A tyrosine on a strand of PurS stands out in the site considered here, flanked in the sequence by a glutamate and a serine. PurS is a bacterial subunit of phosphoribosylformylglycinamidine synthase, an enzyme of purine synthesis, and the binder is an antibody Fv. All structures and outcomes below are computed predictions, and none has been tested by experiment.

Target sequence: MKVKVFVKLKEGVLDPQGQTILGSIGRMGYDFATEVRVGKFFEIEVKDKSCEKELEKISADLLSNPIIEEYSIEFVD

Starting antibody: VH: QVQLVQSGAEVKKPGASVKVSCKASGYTFTSTDMHWVRQAPGQGLEWIGKIHPRNDITHFNQKFEDRATLTVDRSTSTVYMELSSLRSEDTAVYYCAKSDIWGREYWGQGTTVTVSS VL: DIQMTQSPSSLSASVGDRVTITCRTSGNIGRTLAWYQQKPGKAPKLLIYNAASLADAVPSRFSGSGSGTDYTLTISSLQPEDFATYYCQHRGYYSSTFGGGTKVEIK

The predicted pose of the binder on its target:
């Protein structure tokens, strides 16, 4: 069974990596992009859905920083 | 489905406090901030503040900073908004609201608070 | 806190009209701006987020634009169900602010 944990910066948090990528798109000669925001996700193989509470704790405390990030957990398969 | 269910209407006298609850279900409670917004009769929307349910960190509109308190009960997936030193201008509908990381937004049904002598 | 100046405060328009509503901010908000529609007795409905991203199930006649301190909501061809009050919102990390609203009325 596969779990995906998506992590994104909160609104209003500065994203230096996104800003660098946006600048690079401009240096390539393109002007279609107005913003880039970088996120991450984790694919985790689990035995079954009984780990849901542990996944919530891991997502909040290990996979994300709740000061600047938010997350979503998705069970797949 | 994501649901935000708020406590019922309140009638208060000036100088009292009110505590409105917002019970969340259908998503991971600690994954995103919870916001509070109010609207006085015939008036616009006013942001009160937000709380992160994982770490209890709060931020407030400066107007409410001295009078508003946000707390969470993680065991019941409930956020509370308390407003103290009530005055007639605090008569409004109070909403809890949240977004997910995909930009979808969910609003509670609203709680009418009436402050009158 | 960022101050939001929304204009006009009200307008009258006919079905089929192009409607433009503006929101000016007291400082650069980096496109962290949302637009809402609200009808009497209802909670606000999100139309636009991140200045120009259309929310789920919102008709394509709604569009948002702008950057820095100047933002615009456009309704390309006003429909009967679009008579409502519209709000802009800044979504900052430390705080959020709503504009004063724009009431769109039938002419």
């Amino acid at each position: 069974m596969k779990v995906k944990v998506f992590v994104k910066l909160k609104e209003g948090v500065l994203d230096p990596q996104g800003q660098t990528i946006l600048g690079s798109i401009g240096r390539m000669g393109y002007d279609f992009a107005t913003e880039v925001r970088v996120g991450k996700f984790f694919e985790i193989e689990v035995k079954d859905k009984s780990c849901e509470k542990e996944l919530e704790k891991i997502s909040a405390d290990l996979l994300s920083n709740p000061i600047i990030e938010e997350y979503s957990i998705e069970f797949v398969d | 489905q994501v649901q935000l269910v708020q406590s019922g209407a309140e009638v208060k006298k000036p100088g009292a406090s009110v505590k409105v609850s917002c019970k969340a279900s259908g998503y991971t409670f600690t994954s995103t901030d919870m916001h509070w917004v109010r609207q006085a009769p015939g008036q616009g929307l006013e942001w009160i503040g937000k709380i992160h349910p994982r770490n209890d960190i709060t931020h407030f509109n400066q107007k409410f900073e001295d009078r508003a308190t946000l707390t969470v009960d993680r065991s019941t997936s409930t956020v509370y908004m308390e407003l103290s030193s009530l005055r007639s201008e605090d008569t409004a509908v109070y909403y809890c609201a949240k977004s997910d990381i995909w930009g979808r937004e969910y609003w509670g049904q609203g709680t009418t608070v009436t402050v009158s002598s | 806190d960022i101050q939001m100046t929304q204009s006009p405060s009200s307008l009258s328009a006919s079905v089929g009209d192009r409607v433009t509503i503006t929101c000016r901010t007291s400082g650069n908000i980096g496109r962290t701006l949302a637009w809402y529609q609200q009808k009497p007795g209802k909670a606000p409905k999100l139309l636009i987020y991140n200045a120009a991203s259309l929310a789920d199930a919102v008709p394509s006649r709604f569009s948002g634009s702008g950057s820095g301190t100047d933002y615009t909501l456009t309704i390309s061809s006003l429909q009967p169900e679009d008579f409502a009050t519209y709000y802009c919102q800044h979504r900052g990390y430390y705080s959020s602010t709503f504009g004063g609203g724009t009431k769109v009325e039938i002419k």

Heavy-chain residues carry the prefix H:, light-chain residues L:, and target residues no prefix. Numbering runs sequentially along each chain and follows no antibody scheme.

That tyrosine is Tyr71. In the starting model, CDR-H1 lies against it and its neighbour Glu70. CDR-H2 faces Pro66 and the helix bearing Ala60 and Asp61, CDR-H3 covers Phe6 and Lys8, and CDR-L3 meets the loop from Lys10 to Val13. Each mutant is compared with the parent sequence, meaning the best design up to that point.

Problem. What happens with phenylalanine in place of H:Asp33, in CDR-H1, and leucine in place of L:Tyr93, in CDR-L3?

Solution. The pair is predicted to weaken binding greatly, and the parent sequence stays. In the parent, H:Asp33 forms a salt bridge with Lys10 and a backbone hydrogen bond to Glu70. L:Tyr93 rests against Lys10, Gly12 and Val13 and hydrogen-bonds to the backbone of Ile67. The mutant cannot be placed reliably, so its contacts are unknown. Both new side chains are nonpolar and could not supply the old polar interactions, but we cannot divide the blame between them.

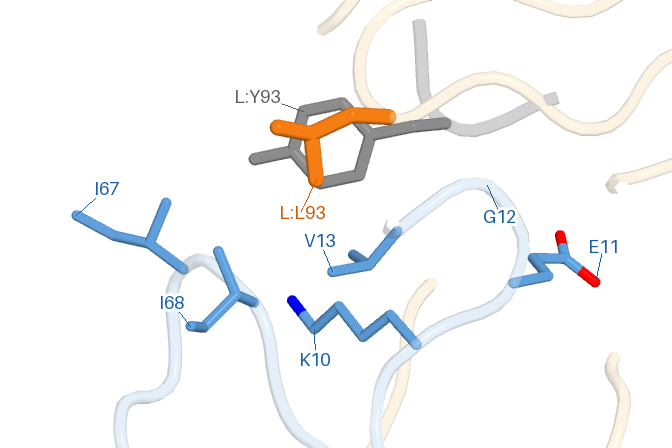
Leucine in place of L:Tyr93 near Lys10 to Val13, Ile67 and Ile68, with the old side chain gray, the new one orange and target residues blue. The close-ups each come from a single predicted structure, whose polar contacts are dashed; the description keeps to bonds found in a majority of the models.

Problem. Does it matter if CDR-H2 has leucine in place of H:Ile57?

Solution. This change is predicted to strengthen binding, and the mutant becomes the parent sequence. Isoleucine only grazes Ile67, whereas leucine packs against it. The two are isomers, but leucine branches one carbon farther from the backbone, which probably brings its bulk within reach of this hydrophobic loop residue.

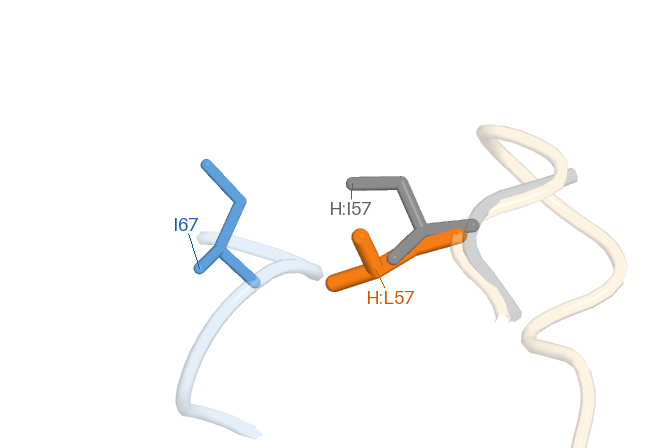
Leucine in place of H:Ile57, shown with Ile67.

Problem. What about lysine in place of L:Arg91, in CDR-L3?

Solution. Predicted binding is about the same, so arginine is kept. Either residue lies against Glu11 and forms a salt bridge with it. A long, positively charged side chain seems to serve here, whichever group carries the charge.

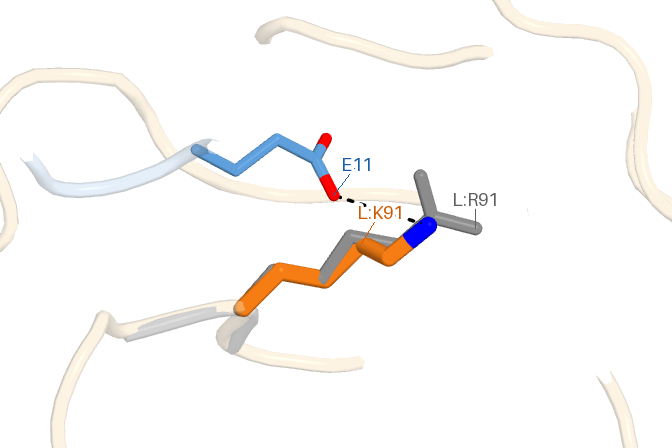
Lysine in place of L:Arg91, shown with Glu11.

Problem. How does the complex respond to serine in place of H:Asp33, in CDR-H1?

Solution. Serine is predicted to destabilize the complex severely and is not retained. It keeps the backbone hydrogen bond to Glu70, adds another hydrogen bond to that residue, and removes a negative charge from beside the glutamate. However, the salt bridge with Lys10 disappears, and H:Leu57 loses its packing on Ile67. The pairing with Lys10 appears to be worth much more than relief from the nearby like charge.

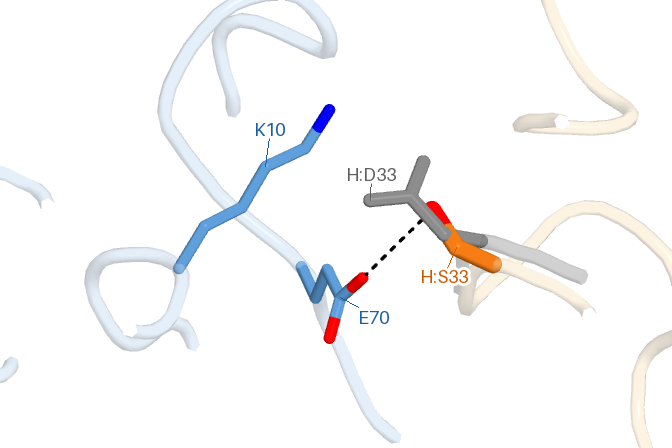
Serine in place of H:Asp33, shown with Lys10 and Glu70.

Problem. What follows from aspartate in place of H:Asn55, in CDR-H2, together with serine in place of L:Arg91, in CDR-L3?

Solution. A large weakening of binding is predicted, and neither change goes forward. H:Asn55 only brushes Pro66 and Ile67 in the parent, while L:Arg91 pairs with Glu11. The model finds no dependable arrangement for the mutant. Serine cannot make that salt bridge, and aspartate would bring a charge near nonpolar residues, so either change, or both, could be responsible.

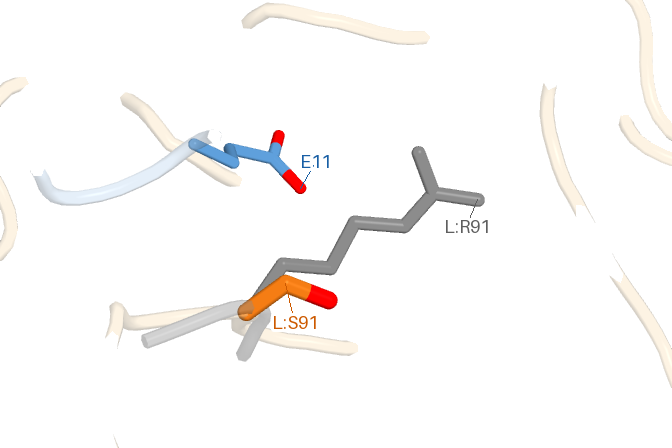
Serine in place of L:Arg91, shown with Glu11.

Problem. What is the effect of glutamate in place of H:Ile101, in CDR-H3?

Solution. The change is predicted to destabilize the complex greatly, so the parent sequence stands. Isoleucine nestles among Phe6, Lys8, Glu70, Tyr71 and Ser72, with a backbone hydrogen bond to Lys8. The mutant's position on the target is too uncertain for contacts to be read. Although Lys8 might seem a partner for glutamate, a carboxylate here would probably be partly buried and close to Glu70.

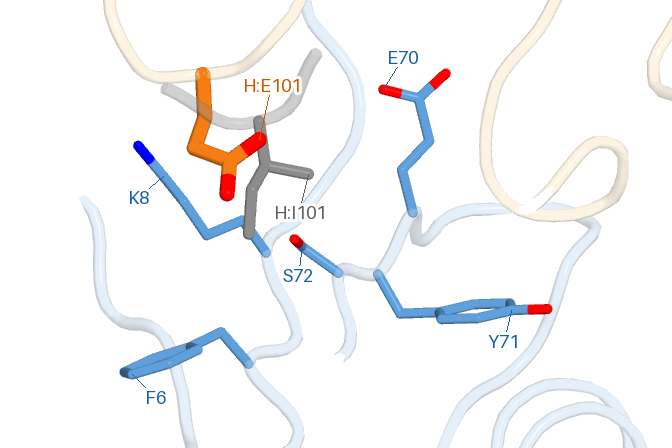
Glutamate in place of H:Ile101, laid onto the earlier design's pose, with Phe6, Lys8, Glu70, Tyr71 and Ser72.

Problem. And what of tyrosine in place of H:Ile101?

Solution. Tyrosine is predicted to weaken binding, though less drastically, and isoleucine remains. The ring keeps the contacts with Phe6, Lys8 and Ser72 and reaches Val7, and the backbone bond to Lys8 survives. But the packing on Glu70 and Tyr71 is lost, as is the backbone bond from H:Asp33 to Glu70. The larger side chain may be pushing the antibody off that strand.

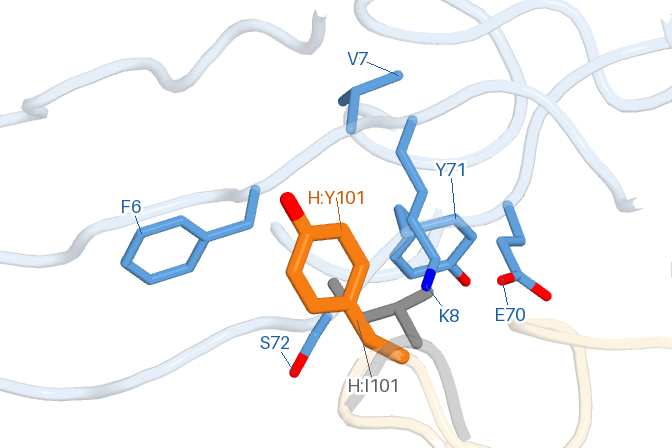
Tyrosine in place of H:Ile101, shown with Phe6 to Lys8 and Glu70 to Ser72.

Problem. How does a mutant fare with lysine in place of L:Tyr93, in CDR-L3?

Solution. It is predicted to weaken binding sharply and is set aside. Tyrosine covers Gly12 and Val13 and hydrogen-bonds to the backbone of Ile67. Lysine retains only the contact with Val13, and H:Leu57 also comes away from Ile67. A rigid ring tipped with a hydroxyl seems to link these two target loops in a way that a flexible, charged chain does not.

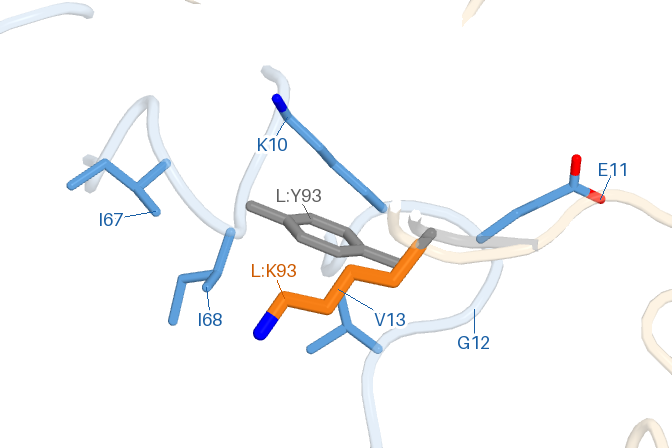
Lysine in place of L:Tyr93, shown with Lys10 to Val13, Ile67 and Ile68.

Problem. What results from tyrosine in place of H:Arg54, in CDR-H2, along with leucine in place of H:Ile101, in CDR-H3?

Solution. Together they are predicted to stabilize the complex, and both enter the parent sequence. Tyrosine packs on Ala60 and Pro66 as arginine does, but meets Asp61 with a hydrogen bond instead of a salt bridge. Leucine keeps all of isoleucine's partners, including the backbone bond to Lys8. An aromatic ring may suit the alanine and proline, or leucine may fit its hollow better. The contacts do not settle it, and neither change is tested alone.

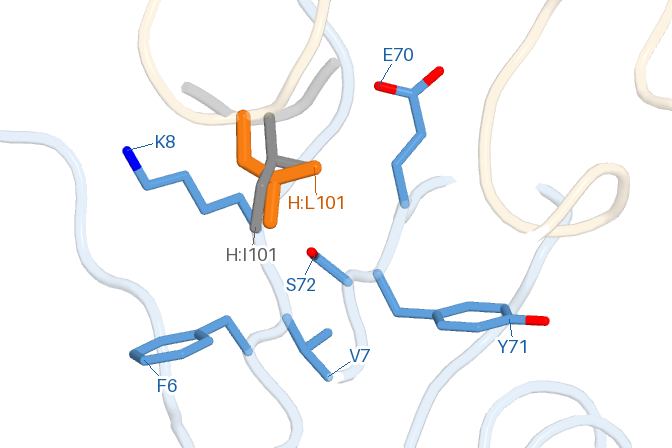
Leucine in place of H:Ile101, shown with Phe6 to Lys8 and Glu70 to Ser72.

Problem. What does asparagine in place of H:Ser31 do in CDR-H1?

Solution. Here the change is predicted to weaken binding, so serine stays. Both residues pack on Tyr71 and hydrogen-bond to its backbone, including a main-chain to main-chain bond. H:Tyr54 even gains packing on Asp61 in the mutant. These contacts do not explain the loss, although room may be limited where the two backbones meet.

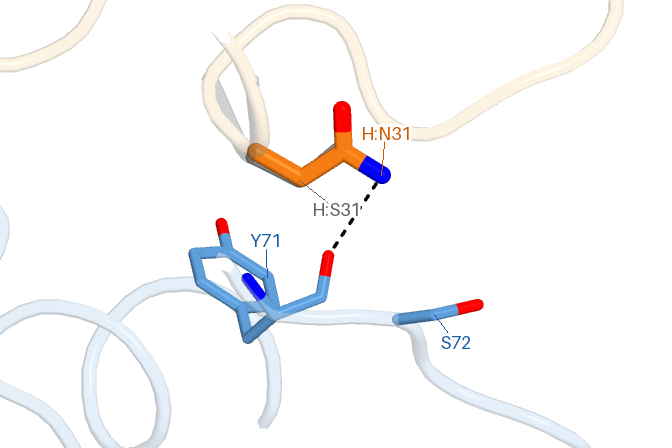
Asparagine in place of H:Ser31, shown with Tyr71 and Ser72.

Problem. How is binding affected by tyrosine in place of H:His52, in CDR-H2?

Solution. Tyrosine is predicted to strengthen binding, and this mutant takes over as the parent sequence. Histidine makes only glancing contact with Lys10, Pro66 and Glu69. Tyrosine packs against Lys10 and Pro66, while H:Tyr54 settles against Asp61. The larger ring probably fills a gap, offering a flat face to the proline and to the lysine's hydrocarbon chain.

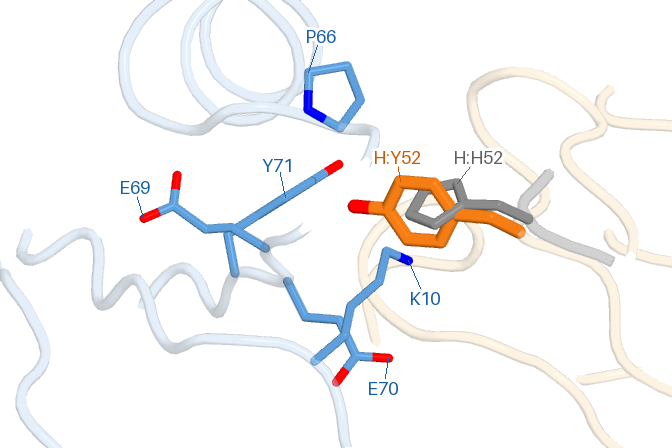
Tyrosine in place of H:His52, shown with Lys10, Pro66 and Glu69 to Tyr71.

Problem. What if that position has leucine in place of H:Tyr52?

Solution. Leucine is predicted to destabilize the complex, and tyrosine is retained. The new residue touches Pro66 and Ile67 but no longer packs on Lys10. H:Leu101 gains contact with Ser72, yet H:Asp33 loses its backbone bond to Glu70 and H:Tyr54 its packing on Asp61. Since histidine also falls short, spanning Lys10 and Pro66 seems to call for a large ring.

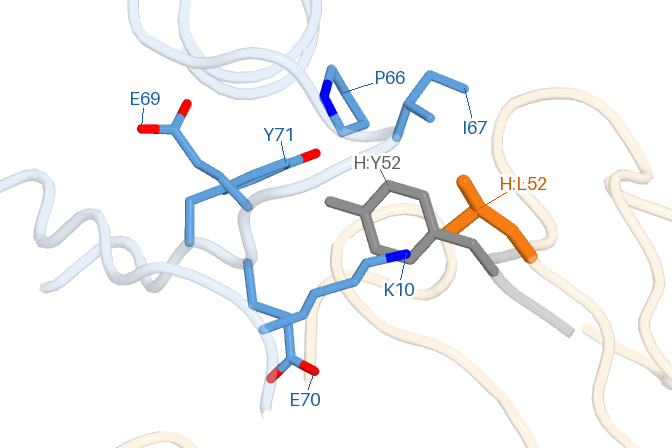
Leucine in place of H:Tyr52, shown with Lys10, Pro66, Ile67 and Glu69 to Tyr71.

Problem. What comes of tyrosine in place of H:Leu57, in CDR-H2?

Solution. The change is predicted to leave the complex about as stable as before, and leucine stays. Both residues pack on Ile67, and the ring finds no further partner. Reaching Ile67 appears to be what counts at this position.

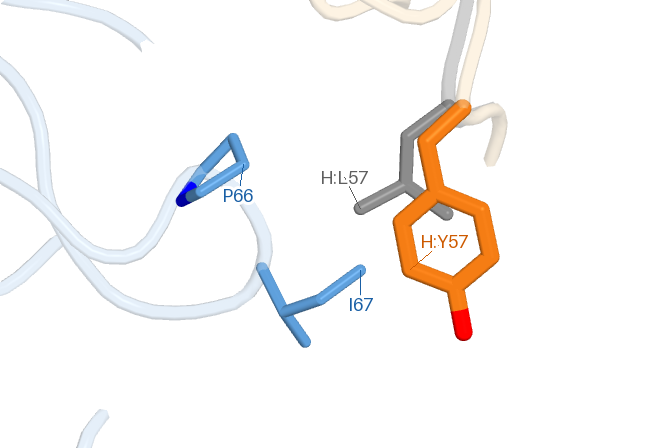
Tyrosine in place of H:Leu57, shown with Pro66 and Ile67.

Problem. What happens with tryptophan in place of H:Ser31, in CDR-H1, and phenylalanine in place of H:Leu101, in CDR-H3?

Solution. The combination is predicted to weaken binding and is not adopted. Tryptophan stays against Tyr71, reaches Ser72 and Ile73, and hydrogen-bonds to Glu56, but the main-chain bond with Tyr71 is gone. Phenylalanine adds Val7 and Ser72 to leucine's partners. Elsewhere H:Tyr52 gains Glu70, while H:Thr28 leaves Glu56 and Tyr71, and H:Tyr54 leaves Pro66. The added bulk may buy new contacts by displacing established ones, though neither change can be singled out.

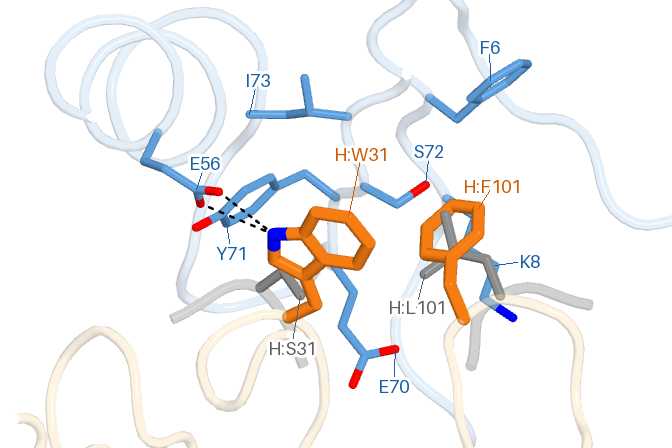
Phenylalanine in place of H:Leu101 and tryptophan in place of H:Ser31, shown with Phe6, Lys8, Glu56 and Glu70 to Ile73.

Problem. How does methionine in place of H:Ser31 compare?

Solution. Methionine is predicted to destabilize the complex, leaving the parent sequence as it is. It preserves the main-chain bond and the packing with Tyr71 and adds contact with Ser72, so the contacts offer no clear cause. Every replacement tried here is larger than serine, which suggests a preference for a small residue.

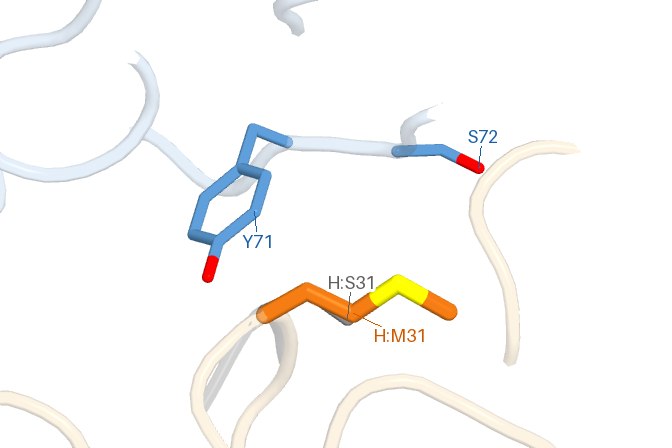
Methionine in place of H:Ser31, shown with Tyr71 and Ser72.

The best design overall carries tyrosine in place of H:His52, tyrosine in place of H:Arg54, leucine in place of H:Ile57 and leucine in place of H:Ile101. It is predicted to bind much more strongly than the starting antibody, and its interface is modelled with confidence.

Final antibody: VH: QVQLVQSGAEVKKPGASVKVSCKASGYTFTSTDMHWVRQAPGQGLEWIGKIYPYNDLTHFNQKFEDRATLTVDRSTSTVYMELSSLRSEDTAVYYCAKSDLWGREYWGQGTTVTVSS VL: DIQMTQSPSSLSASVGDRVTITCRTSGNIGRTLAWYQQKPGKAPKLLIYNAASLADAVPSRFSGSGSGTDYTLTISSLQPEDFATYYCQHRGYYSSTFGGGTKVEIK

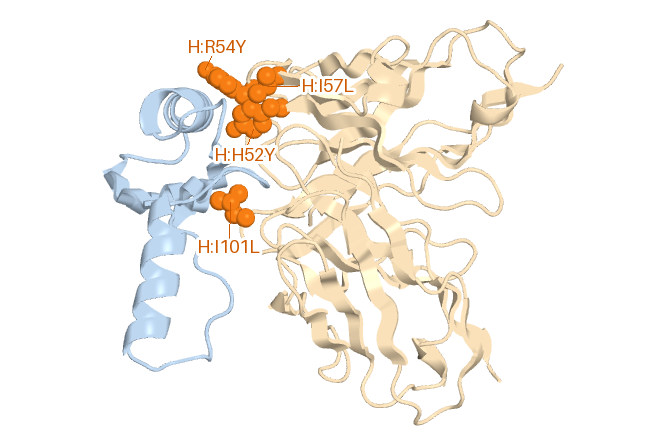
The whole final complex, with the target pale blue, the binder pale orange and the side chains that differ from the start as orange spheres.

What, then, does this target want? Along the strand bearing Tyr71, the predictions favor a small H:Ser31, backbone to backbone with the tyrosine and supported by H:Thr28 and H:Thr30. They favor aspartate at H:33 to pair with Lys10, even with Glu70 close by. Between Phe6 and Tyr71 they favor a branched aliphatic residue at H:101, with H:Trp102 alongside on Phe6.

Around Pro66 and Ile67, the preference is for tyrosine at H:52 and for leucine or tyrosine at H:57. Tyrosine at H:54 also fits, though its benefit is seen only together with H:Leu101. In the light chain, the models favor tyrosine at L:93, linking Gly12 and Val13 to the Ile67 backbone, and accept arginine or lysine at L:91 beside Glu11.

The predictions argue against removing the charge at H:33, putting glutamate or a bulky ring at H:101, enlarging H:31, or giving up the tyrosine ring at H:52 or L:93.